# Designing a minibinder against inositol 2-dehydrogenase

The target was inositol 2-dehydrogenase from Micrococcaceae, possibly a single domain of it.

Target sequence: MDLKVGIVGFGLRSSLWRHAHKPGHGSEVTVVCDLGERGRADAAEKIPTAVITEDLDVLLASGLDAVLVLTPDNQHAAVAVRTLRAGIPTFCEKPLDVTLEAADLILQTAFDTGTRLYVGHNMRTCR

Starting binder: SLSEESEKQLIIIAFMIIKEMKSEGEEIDIDESLFEGNPNVFIIDLDDPEIEKAAEEYLKEFQ

Predicted structure:
Amino acid sequence: MDLKVGIVGFGLRSSLWRHAHKPGHGSEVTVVCDLGERGRADAAEKIPTAVITEDLDVLLASGLDAVLVLTPDNQHAAVAVRTLRAGIPTFCEKPLDVTLEAADLILQTAFDTGTRLYVGHNMRTCR
Amino acid sequence: SLSEESEKQLIIIAFMIIKEMKSEGEEIDIDESLFEGNPNVFIIDLDDPEIEKAAEEYLKEFQ
């Protein structure tokens, strides 16, 4: 069965969706949420089968197995807090690049809800 | 909560996303001490050989 995936933030990261949208092959992007008109239009063109919305509540109510938070700026904490509180396993690509305050809120939310948070780390140990 | 197989799939997807971001010059650095004692956080590390092996096996299914 395909993992049902939601994406929040499609605009500047328009190539990344391909890793999650492989229908019949393990995963499908079923909902895309983006506050920007161009991001939504791009998502509709690239994933015509997906529900495209500017309303995060629509995404959260879509029966998702996981959410990818790929917003391009300081929106990670606000989005991730809501997806975690909805009980949806959440990947957040850069939760700690914003502020320690925002990172702490996301981490506390994962702890309090028991919802799994996946975060990226691609830095090598420096010299 | 995800089944073991579904979680593996999600981890592979996340790994491939992070790998593409790194190939485009983006660096993601995490202060690992912030995650100490948090049982609900999973760090996707590009240098983790177990994740790398799983991703390579997954990609062979699409060749």
């Amino acid at each position: 069965m395909d993992l049902k995936v939601g994406i929040v933030g499609f605009g500047l990261r328009s190539s990344l969706w391909r890793h999650a949208h492989k229908p019949g092959h393990g995963s499908e992007v079923t909902v895309v949420c983006d506050l920007g008109e161009r991001g939504r239009a791009d998502a509709a063109e690239k994933i015509p089968t997906a529900v495209i919305t500017e309303d995060l509540d629509v995404l959260l109510a879509s029966g998702l197995d996981a959410v990818l938070v790929l917003t391009p700026d300081n929106q990670h904490a606000a989005v991730a807090v809501r997806t975690l509180r909805a009980g949806i396993p959440t990947f957040c690509e850069k939760p700690l690049d914003v502020t320690l305050e925002a990172a702490d809120l996301i981490l506390q939310t994962a702890f309090d809800t028991g919802t799994r948070l996946y975060v990226g780390h691609n830095m090598r140990t420096c010299r | 909560s995800l089944s073991e197989e579904s979680e593996k799939q999600l981890i592979i997807i996340a790994f491939m996303i992070i790998k593409e971001m790194k190939s485009e010059g983006e660096e993601i650095d995490i202060d690992e001490s912030l995650f100490e004692g948090n049982p609900n956080v999973f760090i996707i590390d590009l240098d983790d050989p177990e994740i790398e092996k799983a991703a390579e096996e997954y990609l062979k299914e699409f060749q």

All structures and outcomes here were computed, so verdicts on binding describe predicted interfaces that no experiment has checked.

## The first helix and the loop after it

Round 1 applied E7→M/D29→S/E32→N/L46→F to the starting binder, the initial parent sequence, and scored far below it. Binder E7 had formed a salt bridge with target R116 and a hydrogen bond with target Y118, while binder D29 and E32 only grazed the surface. Losing the carboxylate at position 7 was a plausible cause, but the variant could not be placed reliably enough to check.

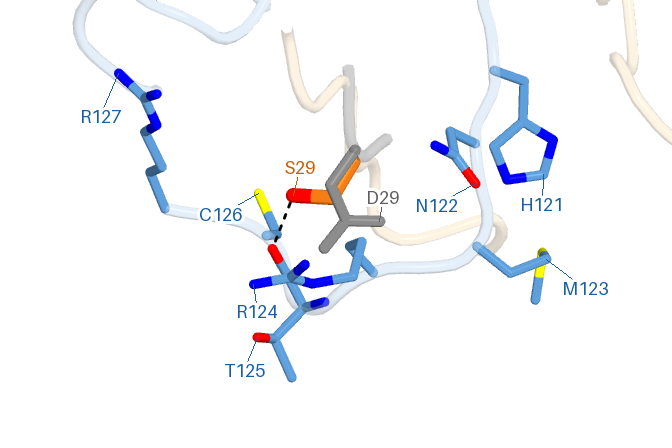
D29→S is shown near target H121, N122 and M123, with the old side chain gray, the new one orange and target residues blue. These views use one predicted model apiece and draw its polar contacts as dashes; the text counts only contacts that most of the models share.

Round 2 tried E20→R/K22→Y/E26→F, which came out far behind in the prediction. Arginine at binder position 20 still touched target L16 but lost the hydrogen bonds to target S15 and H19. Binder F26 lay against target R13 and K94 without the former salt bridges, and the loop lost its backbone bonds to target N122. Together these polar losses probably hurt.

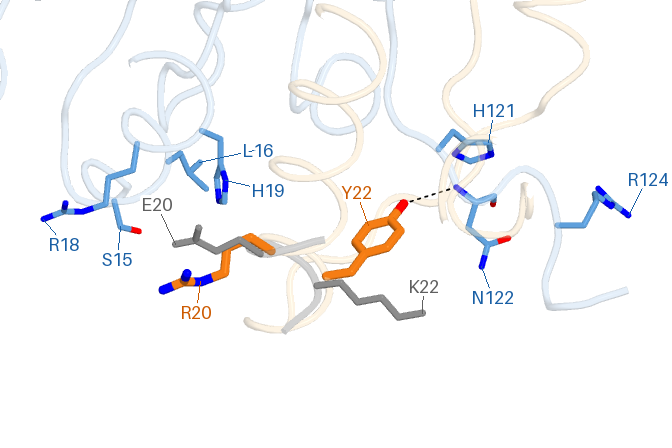
E20→R/K22→Y appears with target S15, L16, H19 and N122.

With I28→V/N40→E/I43→T, round 3 was expected to give a weaker binder than the parent sequence. Binder V28 lost contact with target G120 and the backbone bonds to target N122, while binder T43 no longer reached target V119. Binder E40 kept its backbone pairing, so trimming the isoleucines seemed the likelier problem.

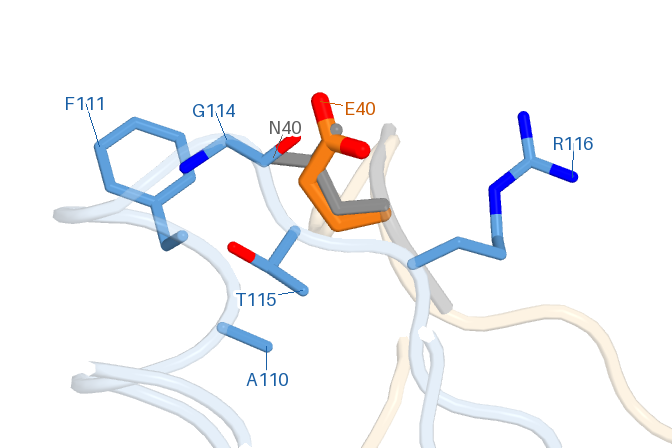
N40→E is drawn beside target A110, G114 and R116.

Round 4, I17→A/F42→K/Y58→W/F62→L, underperformed badly in silico and gave no dependable binding mode. In the parent sequence, I17 had rested against target L16 and H19, and F42 against target Y118. Alanine offers little surface and lysine adds a charge, so either could have disrupted that packing, though the second-helix replacements near target H25 could also have contributed.

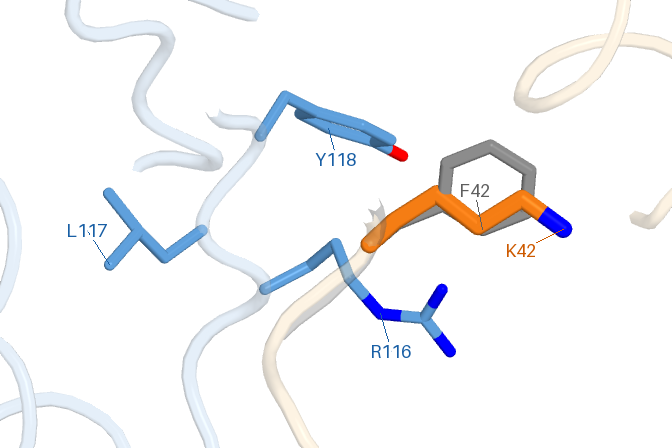
F42→K is shown with target R116, L117 and Y118.

In round 5, I13→M/E26→R/I30→V scored below the parent sequence. Binder R26 gained a salt bridge to target E93, but gave up those to target R13 and K94 and put a positive charge beside that arginine. Binder V30 lost target H121, and binder M13 traded target H19 for V5 and L68. Charge repulsion and a looser loop may have outweighed the gains.

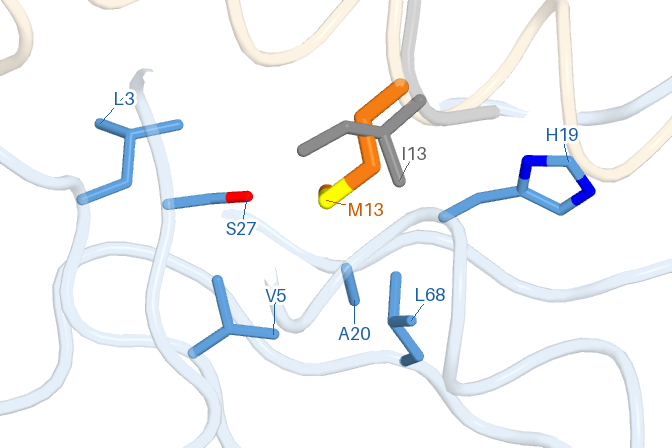
I13→M appears among target V5, H19, A20 and L68.

Round 6 introduced L2→H/I13→Q/E20→N, making binding much less likely by the model. No trustworthy complex emerged. Binder L2 had touched target D65 and P89, and binder I13 and E20 had both engaged the target helix carrying H19. A polar glutamine and a shorter, neutral asparagine may have suited that helix poorly.

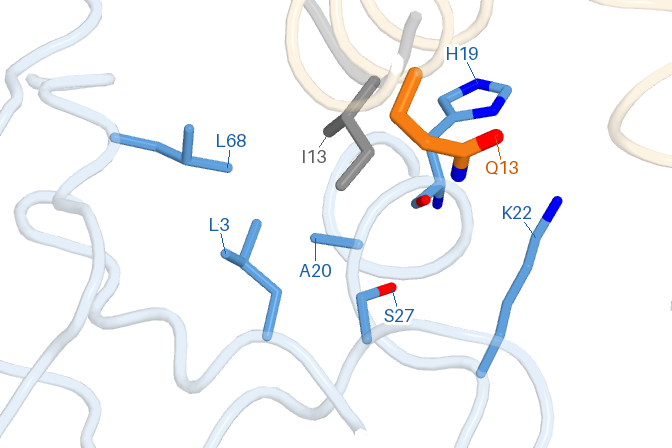
I13→Q, laid onto the earlier design's pose, is shown near target H19, A20 and L68.

## The binder strand and the neighboring helix face

Round 7 combined I18→M/N40→R/I44→L/D45→I and finished far behind in the prediction. Binder I18 had contacted target F91, G120 and N122. Binder N40 and I44 had paired through their backbones with the target strand running from L117 to H121. With the variant's position uncertain, the contacts could not identify the damaging replacement.

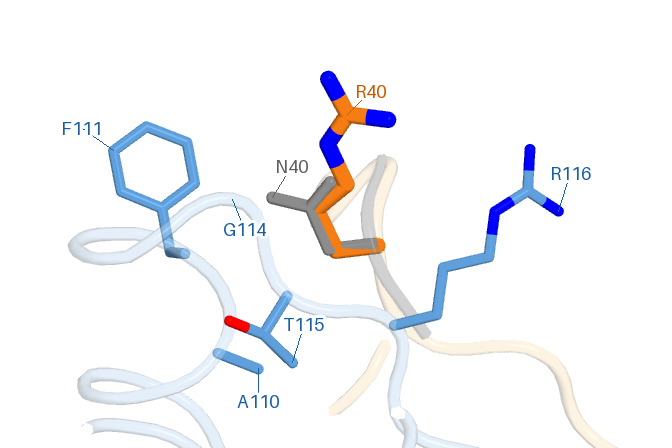
N40→R is drawn with target A110, F111, G114 and R116.

Round 8 combined Q9→L/A14→I/F42→I and outperformed the starting binder in silico, becoming the new parent sequence. Binder L9 added target L3 to its contact with G26, and binder I14 reached target Y118 as well as F91. Binder I42 kept the strand pairing and its contact with target Y118 while picking up R116. Fuller hydrophobic packing, plus a β-branched residue well suited to a strand, probably helped, although no replacement was tested alone.

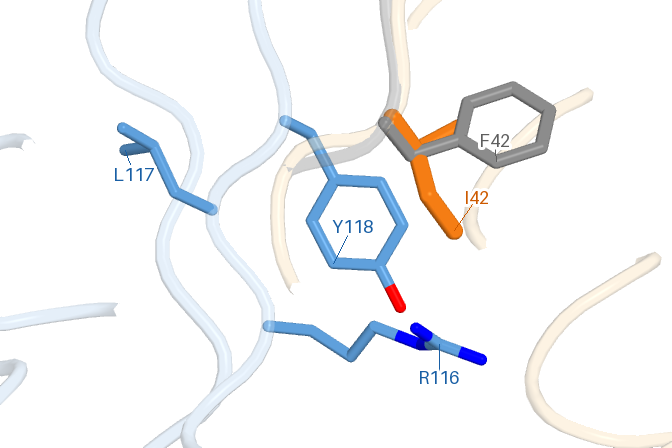
F42→I appears alongside target R116, L117 and Y118.

S6→P/I17→N/I42→P, in round 9, scored far below this new parent sequence and could not be positioned with any certainty. Binder I42 had made backbone hydrogen bonds with target L117 and V119, a pairing that proline cannot fully maintain because it lacks an amide hydrogen. The other proline may have disturbed the binder helix, and N17 put a polar group where isoleucine had met target L16.

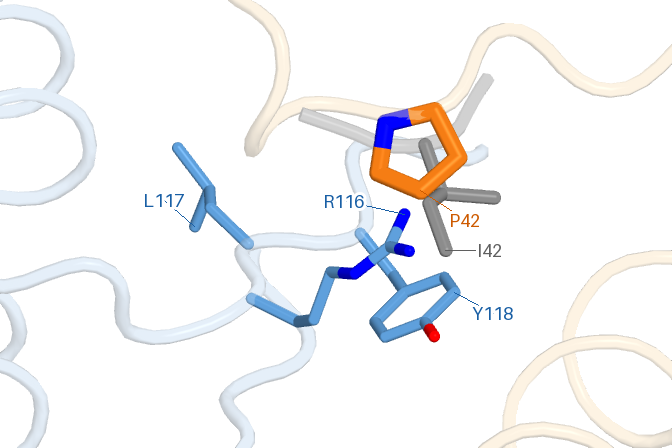
I42→P is shown beside target R116, L117 and Y118.

Round 10 tested L2→Y/L10→A/M16→F/N40→Q, which came out about level in the prediction and was not kept. Binder Y2 had no stable target contact, and binder A10 largely withdrew from target A66 and Y118. Meanwhile, binder Q40 preserved its pairing with target L117 and added T115 and R116, and binder I17 reached target L68. The gains and losses may simply have cancelled.

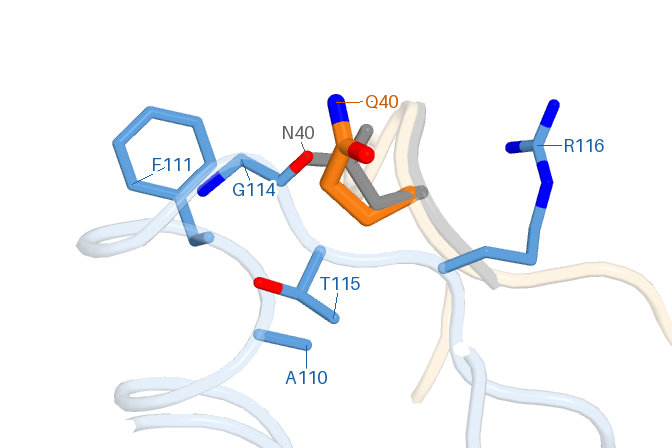
N40→Q is drawn near target A110, G114, T115 and R116.

Round 11 brought E7→D/L9→I/D45→G/L46→E, an expected weaker binder. Binder D7 retained the salt bridge to target R116 and the hydrogen bond to Y118, but no longer lay against that ring. Binder G45 only brushed target H121, while binder I9 and E46 kept their predecessors' contacts. Reduced packing and a flexible glycine in the strand were reasonable suspects.

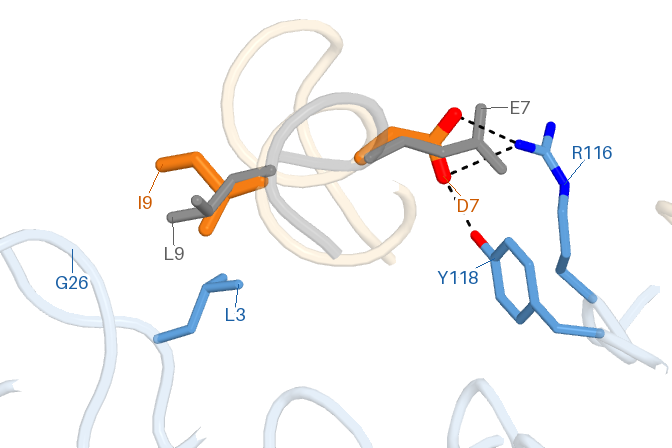
E7→D/L9→I appears with target L3, G26, R116 and Y118.

The round 12 variant, L10→P/I11→F/I13→A/M16→R, was far less likely to bind, by the model, and had no reliable bound structure. All of these replacements sat in the first helix, where the original residues had covered target A66, Y118, H19 and A20. Proline may have broken that helix, with alanine removing further packing.

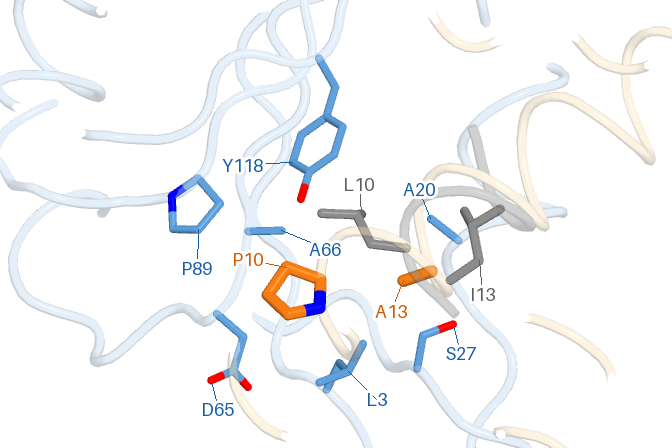
L10→P/I13→A is shown near target L3, A20, A66 and Y118.

In round 13, S6→N/E7→D/E24→S/I44→A underperformed by a wide margin in silico. Binder A44 kept its backbone bonds to target V119 and H121 but lost side-chain contact with Y118. Binder D7 held its polar interactions, and positions 6 and 24 had been peripheral. This suggested that the strand needed side-chain bulk as well as pairing, though aspartate at position 7 was again a possible contributor.

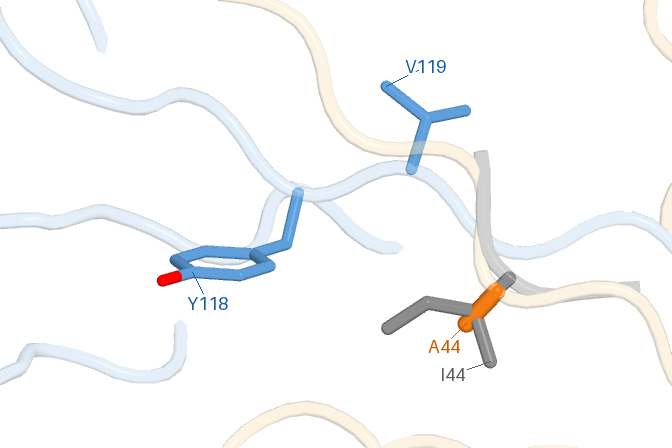
I44→A is drawn against target Y118 and V119.

Round 14 used L2→Y/I43→D/I44→Y and scored far below the parent sequence, with no credible placement on the target. Binder I43 had lain against target V119 and H121, and binder I44 against target Y118. Aspartate is a poor strand former and costly to bury, while tyrosine may have been too large at position 44.

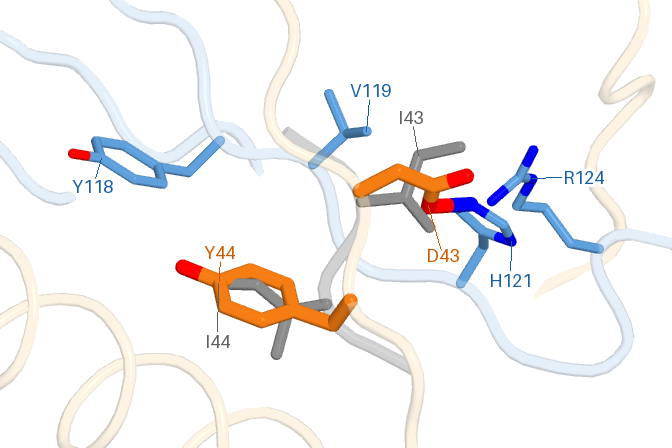
I43→D/I44→Y appears beside target Y118, V119 and H121.

## The target's sheet face and the loop around its K94

Round 15 used L10→F/M16→L/E26→V/I28→F, came out ahead in the prediction and became the parent sequence. Binder F10 kept target A66 and Y118 and extended to L3 and L68, while binder L16 still met target H19. In the loop, binder F28 spread across target K94, G120 and N122, and binder V26 touched target K94.

Valine gave up the salt bridges, so these were evidently dispensable here, but it also removed a negative charge near target E93. Broader nonpolar coverage probably explained the gain, which belonged to the replacements as a group.

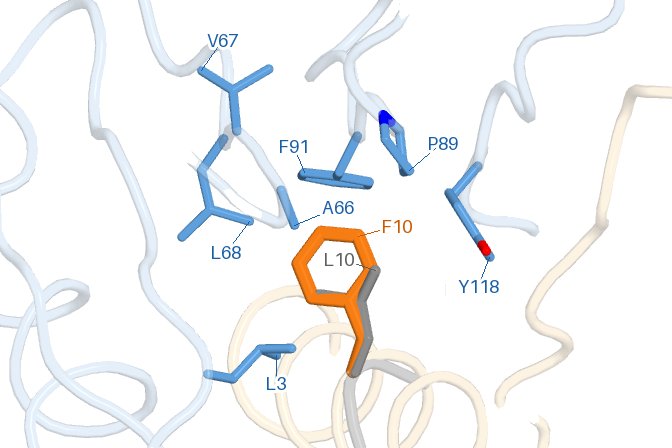
L10→F is shown among target L3, A66, L68 and Y118.

F28→L/I30→L/I42→L, in round 16, scored about the same as the parent sequence and was not carried forward. Binder L28 covered the same target residues as phenylalanine and added backbone bonding. Binder L30 shifted from target L96 to V119 and H121, and binder L42 reproduced the isoleucine's contacts. These positions seemed to tolerate exchanges among sizeable hydrophobic residues.

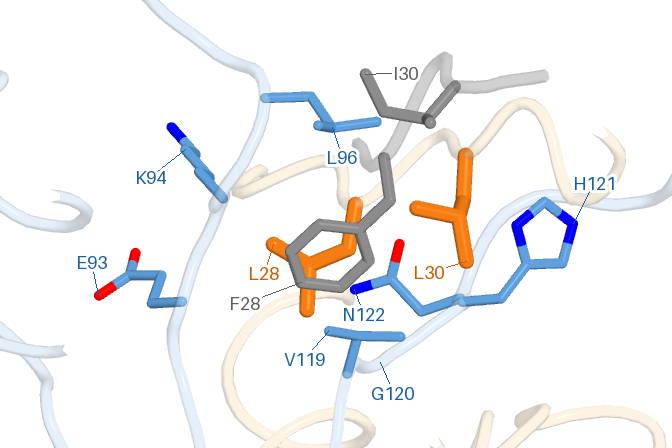
F28→L/I30→L is drawn with target K94, L96, V119, H121 and N122.

Round 17 tried L9→M/F10→Y/N38→Q/I44→L, which underperformed in silico. Binder Y10 kept the ring's contacts and added hydrogen bonds to the backbone of target V67 and F91. However, binder Q38 lost the hydrogen bond to the backbone of target L107 and only skimmed F111. Binder M9 and L44 kept their partners. The loss at position 38, or the cost of burying a hydroxyl, may have outweighed the new bonds.

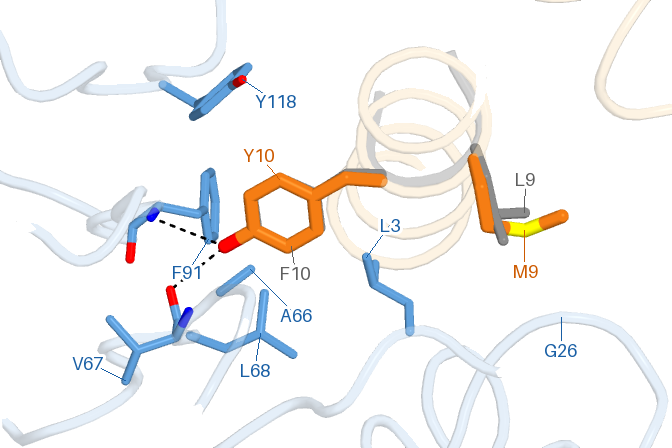
L9→M/F10→Y appears near target G26, V67, L68, F91 and Y118.

## The interface as a whole

The best design was the one from round 15, carrying Q9→L/A14→I/F42→I together with L10→F/M16→L/E26→V/I28→F. It scored far above the starting binder, and its interface was predicted with confidence.

Final binder: SLSEESEKLFIIIIFLIIKEMKSEGVEFDIDESLFEGNPNVIIIDLDDPEIEKAAEEYLKEFQ

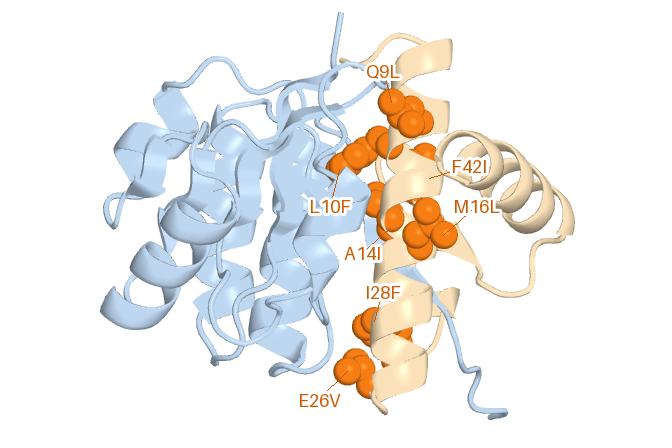
The whole complex is shown with the target pale blue, the binder pale orange and the side chains that differ from the start as orange spheres.

Because replacements always came in groups, preferences at single positions were inferences. The predictions favored an unbroken first helix with a full hydrophobic face: binder L9, F10, I13, I14, I17 and I18 covering target L3, L16, A20, L68, F91 and Y118. Glutamates flanked that face, with binder E7 engaging target R116 and Y118, and binder E20 engaging target S15 and H19.

They also favored a strand paired along target L117 to H121, with large aliphatic side chains at binder positions 42 to 44 and asparagine at position 38 just ahead of it. In the loop, binder positions 28 and 30 suited sizeable hydrophobic residues, and position 26 accepted valine.

The replacements to avoid, by the model, were prolines in the helix or strand, small or polar residues at binder positions 13, 17 and 42 to 44, loss of the flanking glutamates, and a positive charge beside target R13.